# A minibinder against the loops of a DUF3558 protein

The starting design is a helical minibinder of 93 residues that sits against proline- and glycine-rich loops of the DUF3558 domain-containing protein from a Chloroflexota bacterium.

Target sequence: MTRRRGGRYLPAFLLTVALAGCDSSAPSDANSVAVQAPASVPASACPGAQGYQHANLGYRVCYPRGWVSRDYTAEPGAGGALSVVAFGPAGLPQHVPAATDFEPPLAIRVFAGPKAALEASIAQGNSVTGITVAGEAADRVAVTQEGPAAGELIVILEHDGDTFEIEKGPGTSRQSEFQALLTSFTFAQPAS

Starting design: MNKGETRRAVGKVMIFLEYYAPEVKEEDKEEIIKELEKIKKVPIEEVEEKFLEVFKKLKEVGLSKESFKKLAQFVKDFGMDDEFVDLVLKVLK

Predicted structure:
């Protein structure tokens, strides 16, 4: 989104794999008035923190008290993602800035399709470690190459035909906030 | 500050001007944004001096003492180290 063109996040060109085979899940839930809206994130799920739940994609995270979440999905630079949600202190802009590269402290991007094509682009020249997120296999990419992206962390996992990128912005700060959000990441029952 | 840190610092100041400095006229913001872009290309040893020049210009065009304190807090909140935070506050001395 706000990153310089380095080829890493141009998987928007690869979003032709947005040919998701799961279109029946949304239409069959068209009479969702019989299905209650998903519960808000209860306070006990995020002790000392705040909860964010994405109704349509079914994920939930905890983020720091006093921070805000911003939905940037409709903003420039979302690159055809199904969702772009960022988290940061109260000064996190309501809209993606026009005048500069924008790098939120934490973000979750979701793309239709499998992770392999996106991961190949992101992992090029970077450190990759296998981890577990939400009970599923995930890859943690650490950007160690000197430059404006140095210190960025990207955790990539595939769930129900979509690819989730859980990201910490560049630099050395916010590592504990990122780890807490990552540890809290889970898939809730989808909202109807 | 290395080149990556410089680009991030420039970006944070630009975001602050765009959203959180309403007392500065838009044409002055545009001029200062051009000066900030130039900082990305100066030698590392000149970066601090160039930021101080920009902060002095911001003061001249009406960025208030209160807004400089908000800028310092903003860059701190969004990941700049204490050295850069102190640089922002240096213009108030």
């Amino acid at each position: 989104m706000t990153r310089r063109r380095g080829g890493r996040y141009l998987p928007a060109f690869l979003l032709t794999v947005a040919l998701a085979g799961c279109d029946s899940s949304a239409p069959s839930d068209a009479n969702s008035v019989a299905v209650q809206a998903p519960a808000s994130v209860p306070a006990s799920a995020c002790p000392g923190a705040q909860g964010y739940q994405h109704a349509n994609l079914g994920y939930r995270v905890c983020y720091p008290r006093g921070w805000v979440s911003r939905d940037y999905t409709a903003e420039p630079g979302a690159g055809g993602a199904l969702s772009v949600v960022a988290f940061g202190p109260a000064g996190l802009p309501q809209h993606v800035p026009a005048a500069t590269d924008f790098e939120p402290p934490l973000a979750i991007r979701v793309f239709a399709g499998p992770k392999a094509a996106l991961e190949a682009s992101i992992a090029q020249g970077n450190s990759v470690t296998g981890i577990t997120v939400a009970g599923e296999a995930a890859d943690r990419v650490a950007v160690t190459q000197e430059g404006p992206a140095a210190g960025e962390l990207i955790v990539i996992l595939e769930h129900d035909g979509d690819t989730f990128e859980i990201e910490k912005g560049p630099g050395t700060s916010r590592q504990s906030e990122f780890q807490a959000l990552l540890t809290s990441f889970t898939f809730a029952q989808p909202a109807s | 500050m290395n080149k990556g840190e410089t680009r991030r610092a420039v970006g944070k100041v630009m975001i602050f001007l765009e959203y959180y400095a309403p007392e500065v006229k838009e044409e002055d913001k545009e001029e200062i944004i051009k000066e900030l872009e130039k900082i990305k290309k100066v030698p590392i040893e000149e970066v601090e001096e160039k930021f101080l020049e920009v902060f002095k210009k911001l003061k001249e065009v009406g960025l208030s003492k209160e807004s400089f304190k908000k800028l310092a807090q903003f860059v701190k909140d969004f990941g700049m180290d204490d050295e850069f935070v102190d640089l922002v506050l240096k213009v108030l001395k």

Binder helix 1 supplies most of the interface, from a salt bridge between Arg7 and target Asp101, through the packing of Ile15, to hydrogen bonds from Tyr19 and Tyr20 to the target backbone. Helix 4 adds Phe74, Asp77 and Phe78 around target Pro89 and Gly91. All structures are predicted, and every change in binding is a computational model's assessment of them, not a measurement. Each step mutates the best design so far.

## Contacts along helix 1 and beyond helix 4

The first step, p.Gly79Phe, replaces a loop glycine that grazes target Ser173. The variant ranks lower. It cannot be placed reliably on the target, perhaps because this loop needs glycine's small size or backbone freedom.

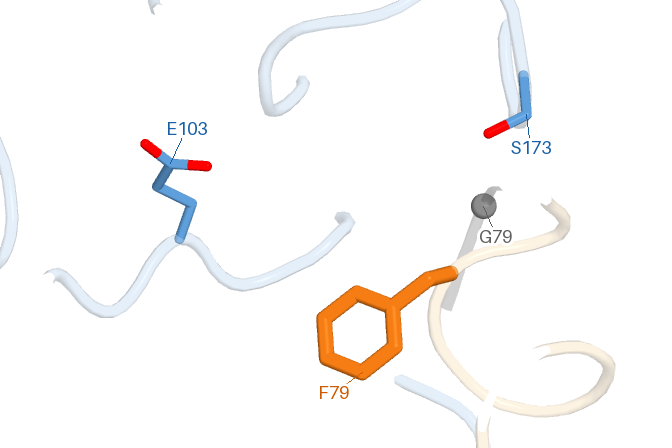
Binder p.Gly79Phe, overlaid on the earlier pose, with the old residue in gray, the new in orange and target Glu103 and Ser173 in blue. In every panel, a dashed line is a polar contact in that particular model; the text follows the consensus of the predictions, so the two can differ.

In p.Tyr20Gln, the original tyrosine rests against target Gly91 and hydrogen-bonds to its backbone. Predicted binding is weaker, and no dependable pose emerges. Glutamine can also donate a hydrogen bond, but probably lacks the reach and flat surface with which tyrosine covers exposed backbone.

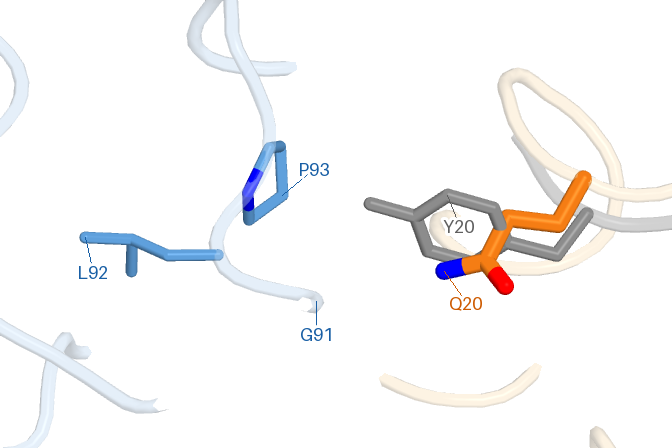
Binder p.Tyr20Gln beside target Gly91, Leu92 and Pro93.

The next step pairs p.Arg7Met with p.Gly79Ser. Arg7 bridges to target Asp101 and lies against target Pro148, while Gly79 is close to target Ser173. The pair ranks lower, with an uncertain placement. Either the lost charge or the less flexible loop could be responsible.

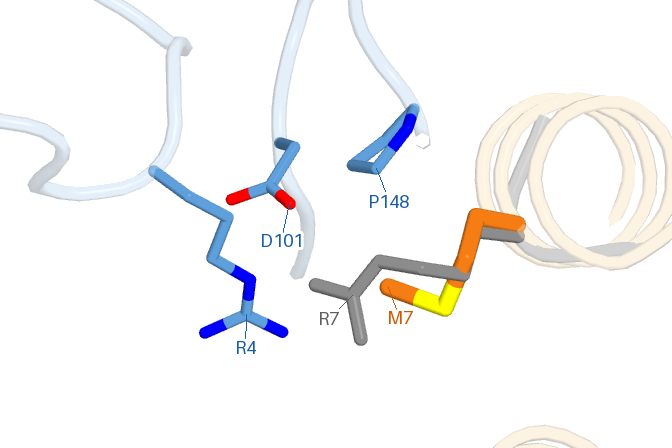
Binder p.Arg7Met on the earlier pose, with target Asp101 and Pro148.

The mutation p.Met14Gln puts an amide where methionine contacts target Thr100. Predicted binding weakens. The pose is unresolved, though a polar group may be a poorer partner for the threonine methyl.

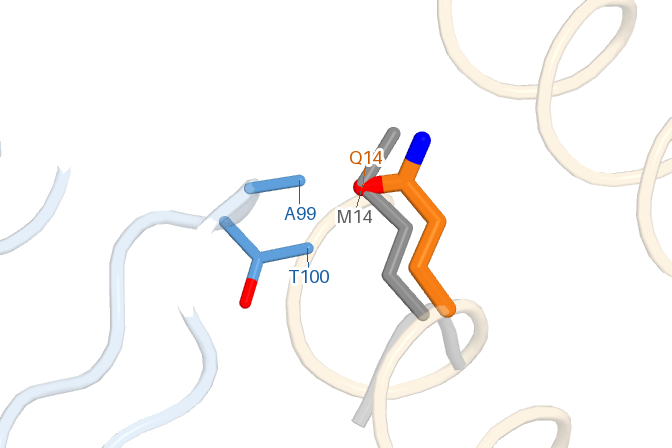
Binder p.Met14Gln near target Ala99 and Thr100.

Both ends of helix 1 change with p.Gly4Trp and p.Tyr19Asn. Gly4 brushes target Gly147 and Pro148; Tyr19 meets target Pro93 and Pro97 and hydrogen-bonds to the backbone of target His95. This variant ranks lower and has no trustworthy pose. Tryptophan may crowd the target loop, and asparagine gives up a ring well suited to proline, but the effects cannot be separated.

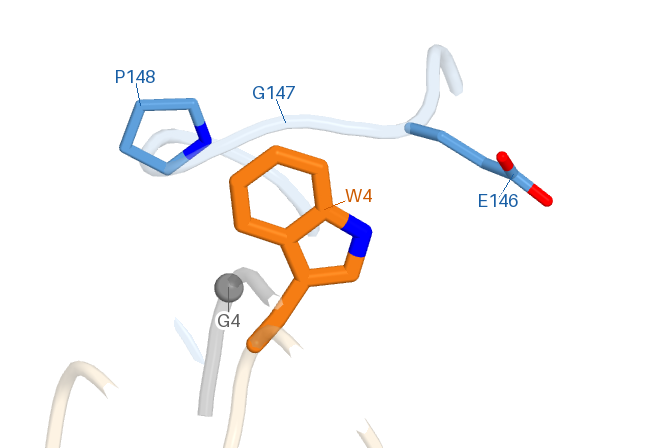
Binder p.Gly4Trp beside target Glu146, Gly147 and Pro148.

A charge reversal, p.Glu18Lys, alters a residue that leans on target Pro97 and hydrogen-bonds to the backbone of target Ala98. Binding is predicted to be weaker. The placement is doubtful, but lysine's side chain cannot accept a hydrogen bond as glutamate's can, which may matter here.

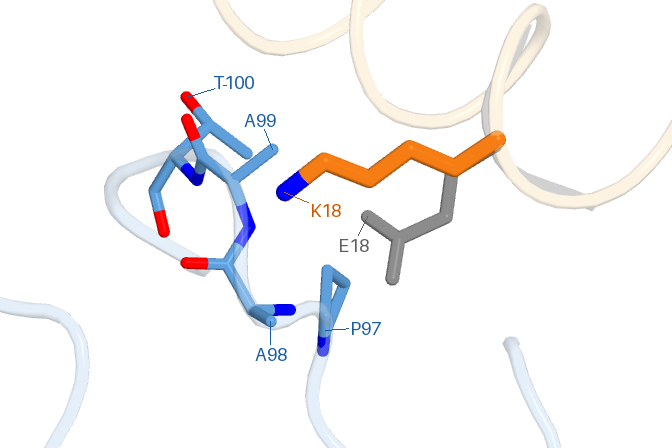
Binder p.Glu18Lys on the earlier pose, with target Pro97 to Thr100.

## Helix 2 and the aromatic face of helix 4

The mutations p.Glu37Tyr and p.Phe78Arg come together. Glu37 only skims target Ala99, whereas Phe78 nestles among target Pro89, Gly91, Leu92 and Pro105. The ranking is essentially unchanged, so the starting design is retained. The variant adopts a different pose: Tyr37 packs against target Arg109, Phe111 and Glu165, hydrogen-bonding to both charged residues, and Arg78 finds no lasting partner. The tie therefore does not show that arginine suits the original site.

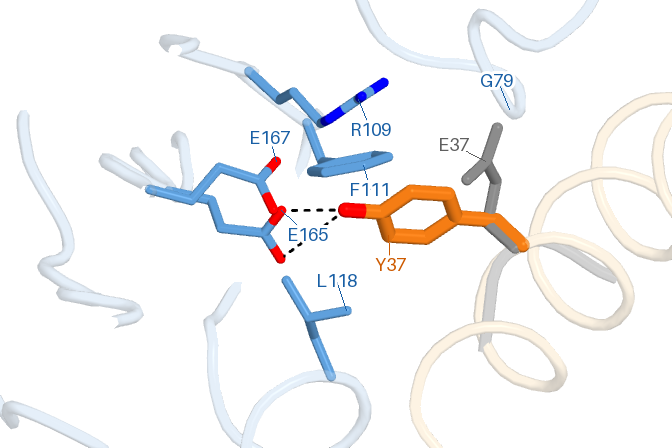
Binder p.Glu37Tyr with target Arg109, Phe111 and Glu165, the earlier binder overlaid on the variant's pose.

Next, p.Glu37Val changes the same glutamate near target Ala99, while p.Phe74Ser removes a ring lying on target Gly91. The design ranks lower. No reliable complex is obtained; lost aromatic cover is a plausible cause, although the valine may contribute.

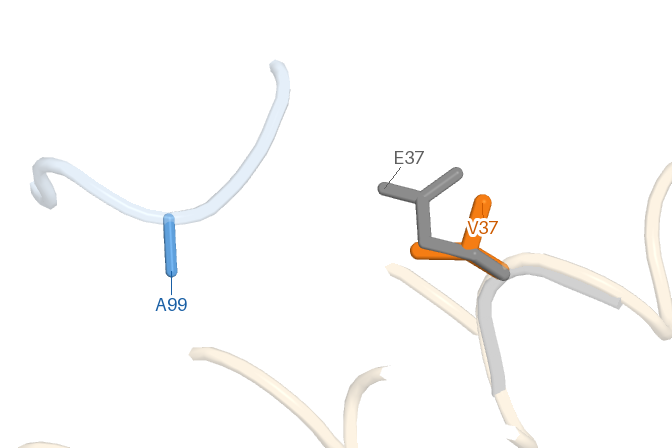
Binder p.Glu37Val on the earlier pose, near target Ala99.

## The first turns of helix 1

In the step combining p.Arg8Tyr and p.Ile44Lys, Arg8 initially contacts target Pro170, and Ile44 in helix 3 has no consistent target contact. Predicted binding is much stronger, and both mutations are carried forward. Tyr8 lies against target Glu103, while Lys44 remains unengaged. Binder Lys3 now packs against target Glu146 and Gly147, its backbone hydrogen-bonding to the former, and Ile15 loses contact with target Pro97 and Thr100. The tyrosine may reseat the helix, although neither mutation is tested alone.

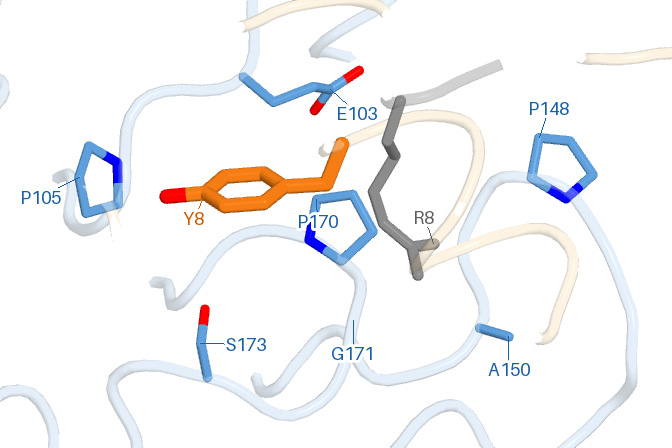
Binder p.Arg8Tyr among target Glu103, Pro105, Pro148 and Pro170.

The neighbouring mutations p.Thr6Val and p.Arg7Tyr follow. Thr6 has no stable partner on the target; Arg7 by now forms salt bridges with target Asp101 and Glu103, and both contacts target Pro148 and hydrogen-bonds to its backbone. The variant ranks higher and becomes the best design so far. Tyr7 rests on target Pro148, and Val6 stays out of contact. Tyr8 gains packing and a hydrogen bond with target Arg174, which loses its bond to the backbone of binder Asp77, while the Gly79 backbone bonds to target Ser173. The salt bridges at position 7 thus appear dispensable here, possibly because a ring against proline compensates, though valine may share the credit.

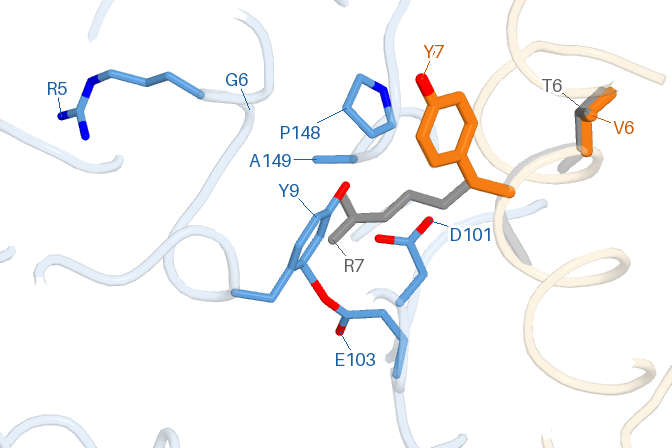
Binder p.Arg7Tyr and p.Thr6Val with target Asp101, Glu103 and Pro148.

With p.Gly4Ala, a methyl group is added where the binder backbone hydrogen-bonds directly to that of target Gly147. The result ranks far lower. Ala4 touches target Pro148 and Ala150 in place of that bond. Also lost are the Lys3 bond to target Glu146 and Glu5 packing against target Gly171, and target Arg174 switches its hydrogen bond from binder Tyr8 back to Asp77. Even a methyl seems enough to disturb the close approach of the two backbones.

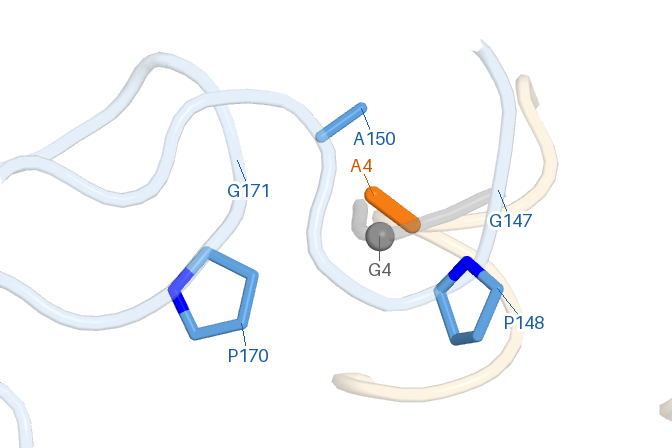
Binder p.Gly4Ala beside target Gly147, Pro148 and Ala150.

## Polar contacts around the interface

The mutation p.Lys40His replaces a helix 2 lysine that forms a salt bridge with target Asp101. Predicted binding falls sharply, and the binder's position becomes uncertain. Histidine, shorter and mostly neutral, probably cannot maintain the charge pair.

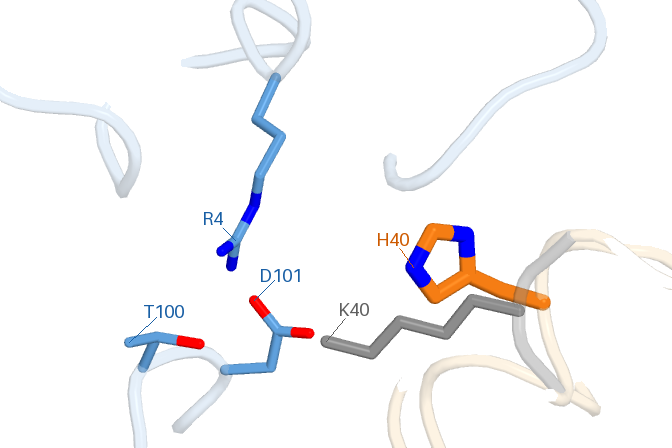
Binder p.Lys40His on the earlier pose, with target Thr100 and Asp101.

Another step joins p.Asn2Asp to p.Met14Ile. Asn2 lightly touches target Glu146, Ala150 and Thr172, and Met14 has no persistent contact at this stage. This design ranks much lower, without a credible pose. The earlier contacts do not explain so large a loss, though aspartate might repel target Glu146.

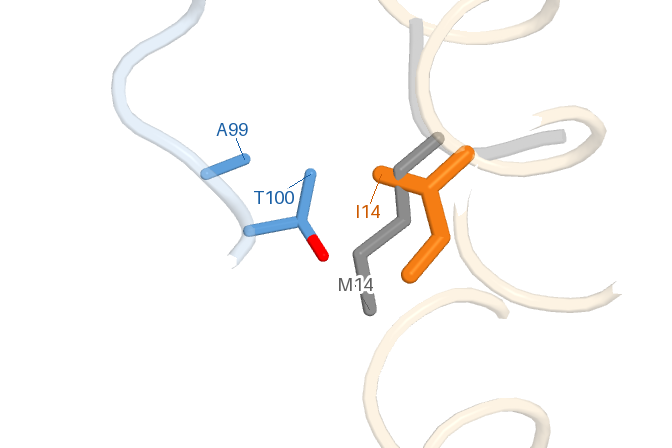
Binder p.Met14Ile near target Ala99 and Thr100.

Two arginines enter with p.Glu5Arg and p.Gly79Arg. Glu5 lies against target Gly171 and hydrogen-bonds to target Thr172, while the Gly79 backbone bonds to target Ser173. Binding is predicted to be far weaker, and no pose is well supported. Both mutations bring bulk and positive charge toward the loop bearing target Arg174, so either could disrupt the fit.

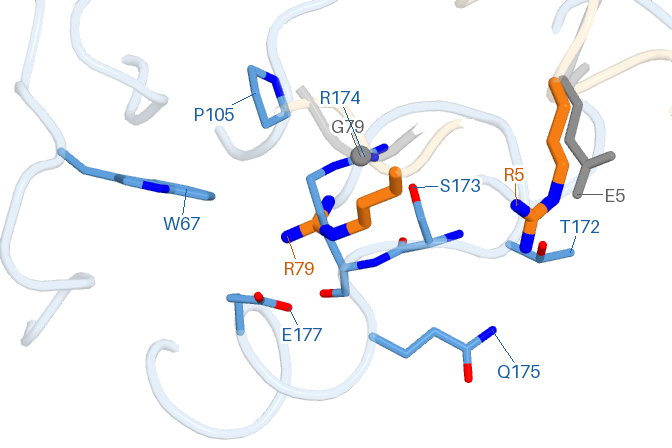
Binder p.Gly79Arg and p.Glu5Arg on the earlier pose, with target Thr172, Ser173 and Arg174.

The pair p.Glu5Ala and p.Phe74Glu shortens the side chain that meets target Gly171 and Thr172 and replaces the ring on target Gly91. It ranks far lower. The complex is again poorly defined. Both polar replacements of Phe74 accompany losses, suggesting a preference for the ring, but neither occurs in isolation.

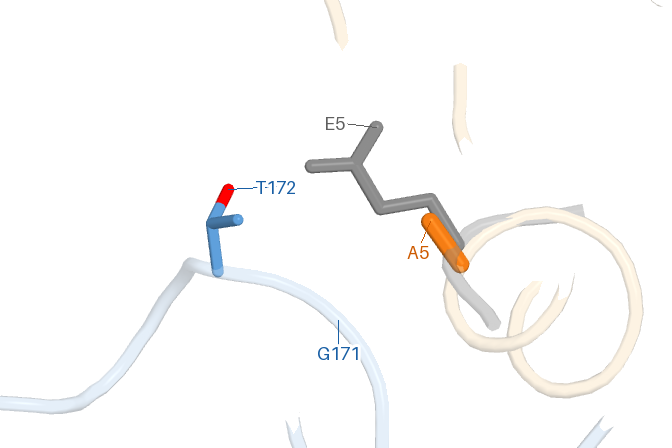
Binder p.Glu5Ala on the earlier pose, with target Gly171 and Thr172.

Then p.Glu5Ala recurs with p.Glu18Asp, which shortens the glutamate resting on target Pro97. Predicted binding is much weaker. Ala5 only grazes target Gly171, and Asp18 scarcely reaches target Pro97 and Thr100. Tyr8 leaves target Arg174, which bonds to the binder's Asp77 backbone instead. Reach probably matters at one or both mutated positions.

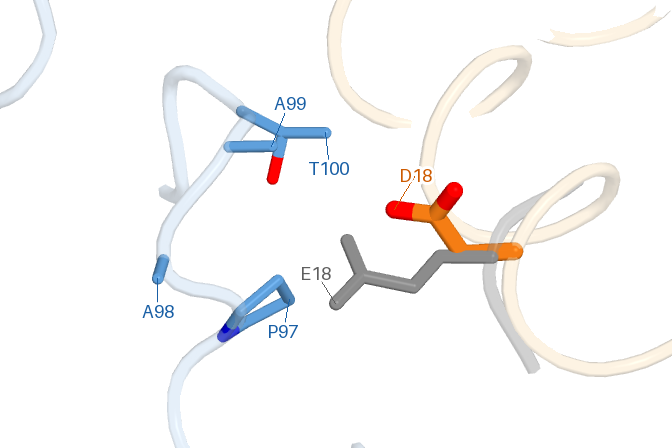
Binder p.Glu18Asp beside target Pro97 to Thr100.

In p.Lys12Leu, the original lysine hydrogen-bonds to the backbone of target Glu103. The variant ranks higher and is kept. Leu12 makes only slight contact with target Phe102, and target Arg174 again trades binder Tyr8 for the Asp77 backbone, so that exchange alone is unlikely to explain the earlier losses. The contacts do not account for the gain; leucine may stabilise the helix or better suit its aromatic neighbour.

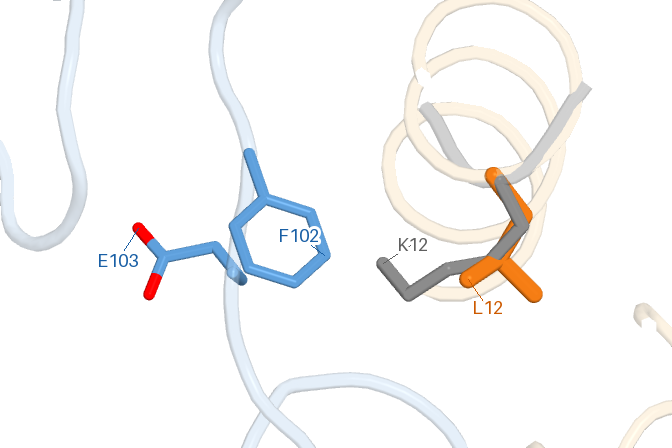
Binder p.Lys12Leu near target Phe102 and Glu103.

## The interface as a whole

The best design overall carries p.Thr6Val, p.Arg7Tyr, p.Arg8Tyr, p.Lys12Leu and p.Ile44Lys. It ranks far above the start, and its interface is predicted with confidence.

Final design: MNKGEVYYAVGLVMIFLEYYAPEVKEEDKEEIIKELEKIKKVPKEEVEEKFLEVFKKLKEVGLSKESFKKLAQFVKDFGMDDEFVDLVLKVLK

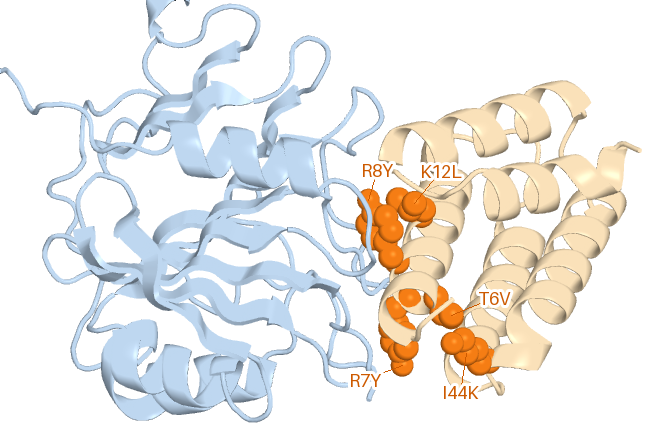
The final complex, with the target in pale blue, the binder in pale orange and the mutated side chains as orange spheres.

The predictions favor a binder that covers this target's prolines and exposed backbone with aromatic and nonpolar side chains. Tyr7 and Tyr8 meet target Pro148 and Pro170, Ile15 and Tyr19 cover target Pro93 and Pro97, and Tyr20, Phe74 and Phe78 gather around target Gly91. Tyrosine suits positions 19 and 20 by offering backbone hydrogen bonds as well. Methionine is favored at 14, against target Thr100, and leucine over lysine at 12.

Around this surface, the predictions favor glycine at binder positions 4 and 79, where the backbone itself forms hydrogen bonds, glutamate at 5 and 18, and lysine at 40 opposite target Asp101. They argue against enlarging either glycine, shortening or reversing those charged side chains, and exchanging interface rings for polar groups, with the clearest evidence coming from the single mutations at positions 4, 18, 20, 40 and 79.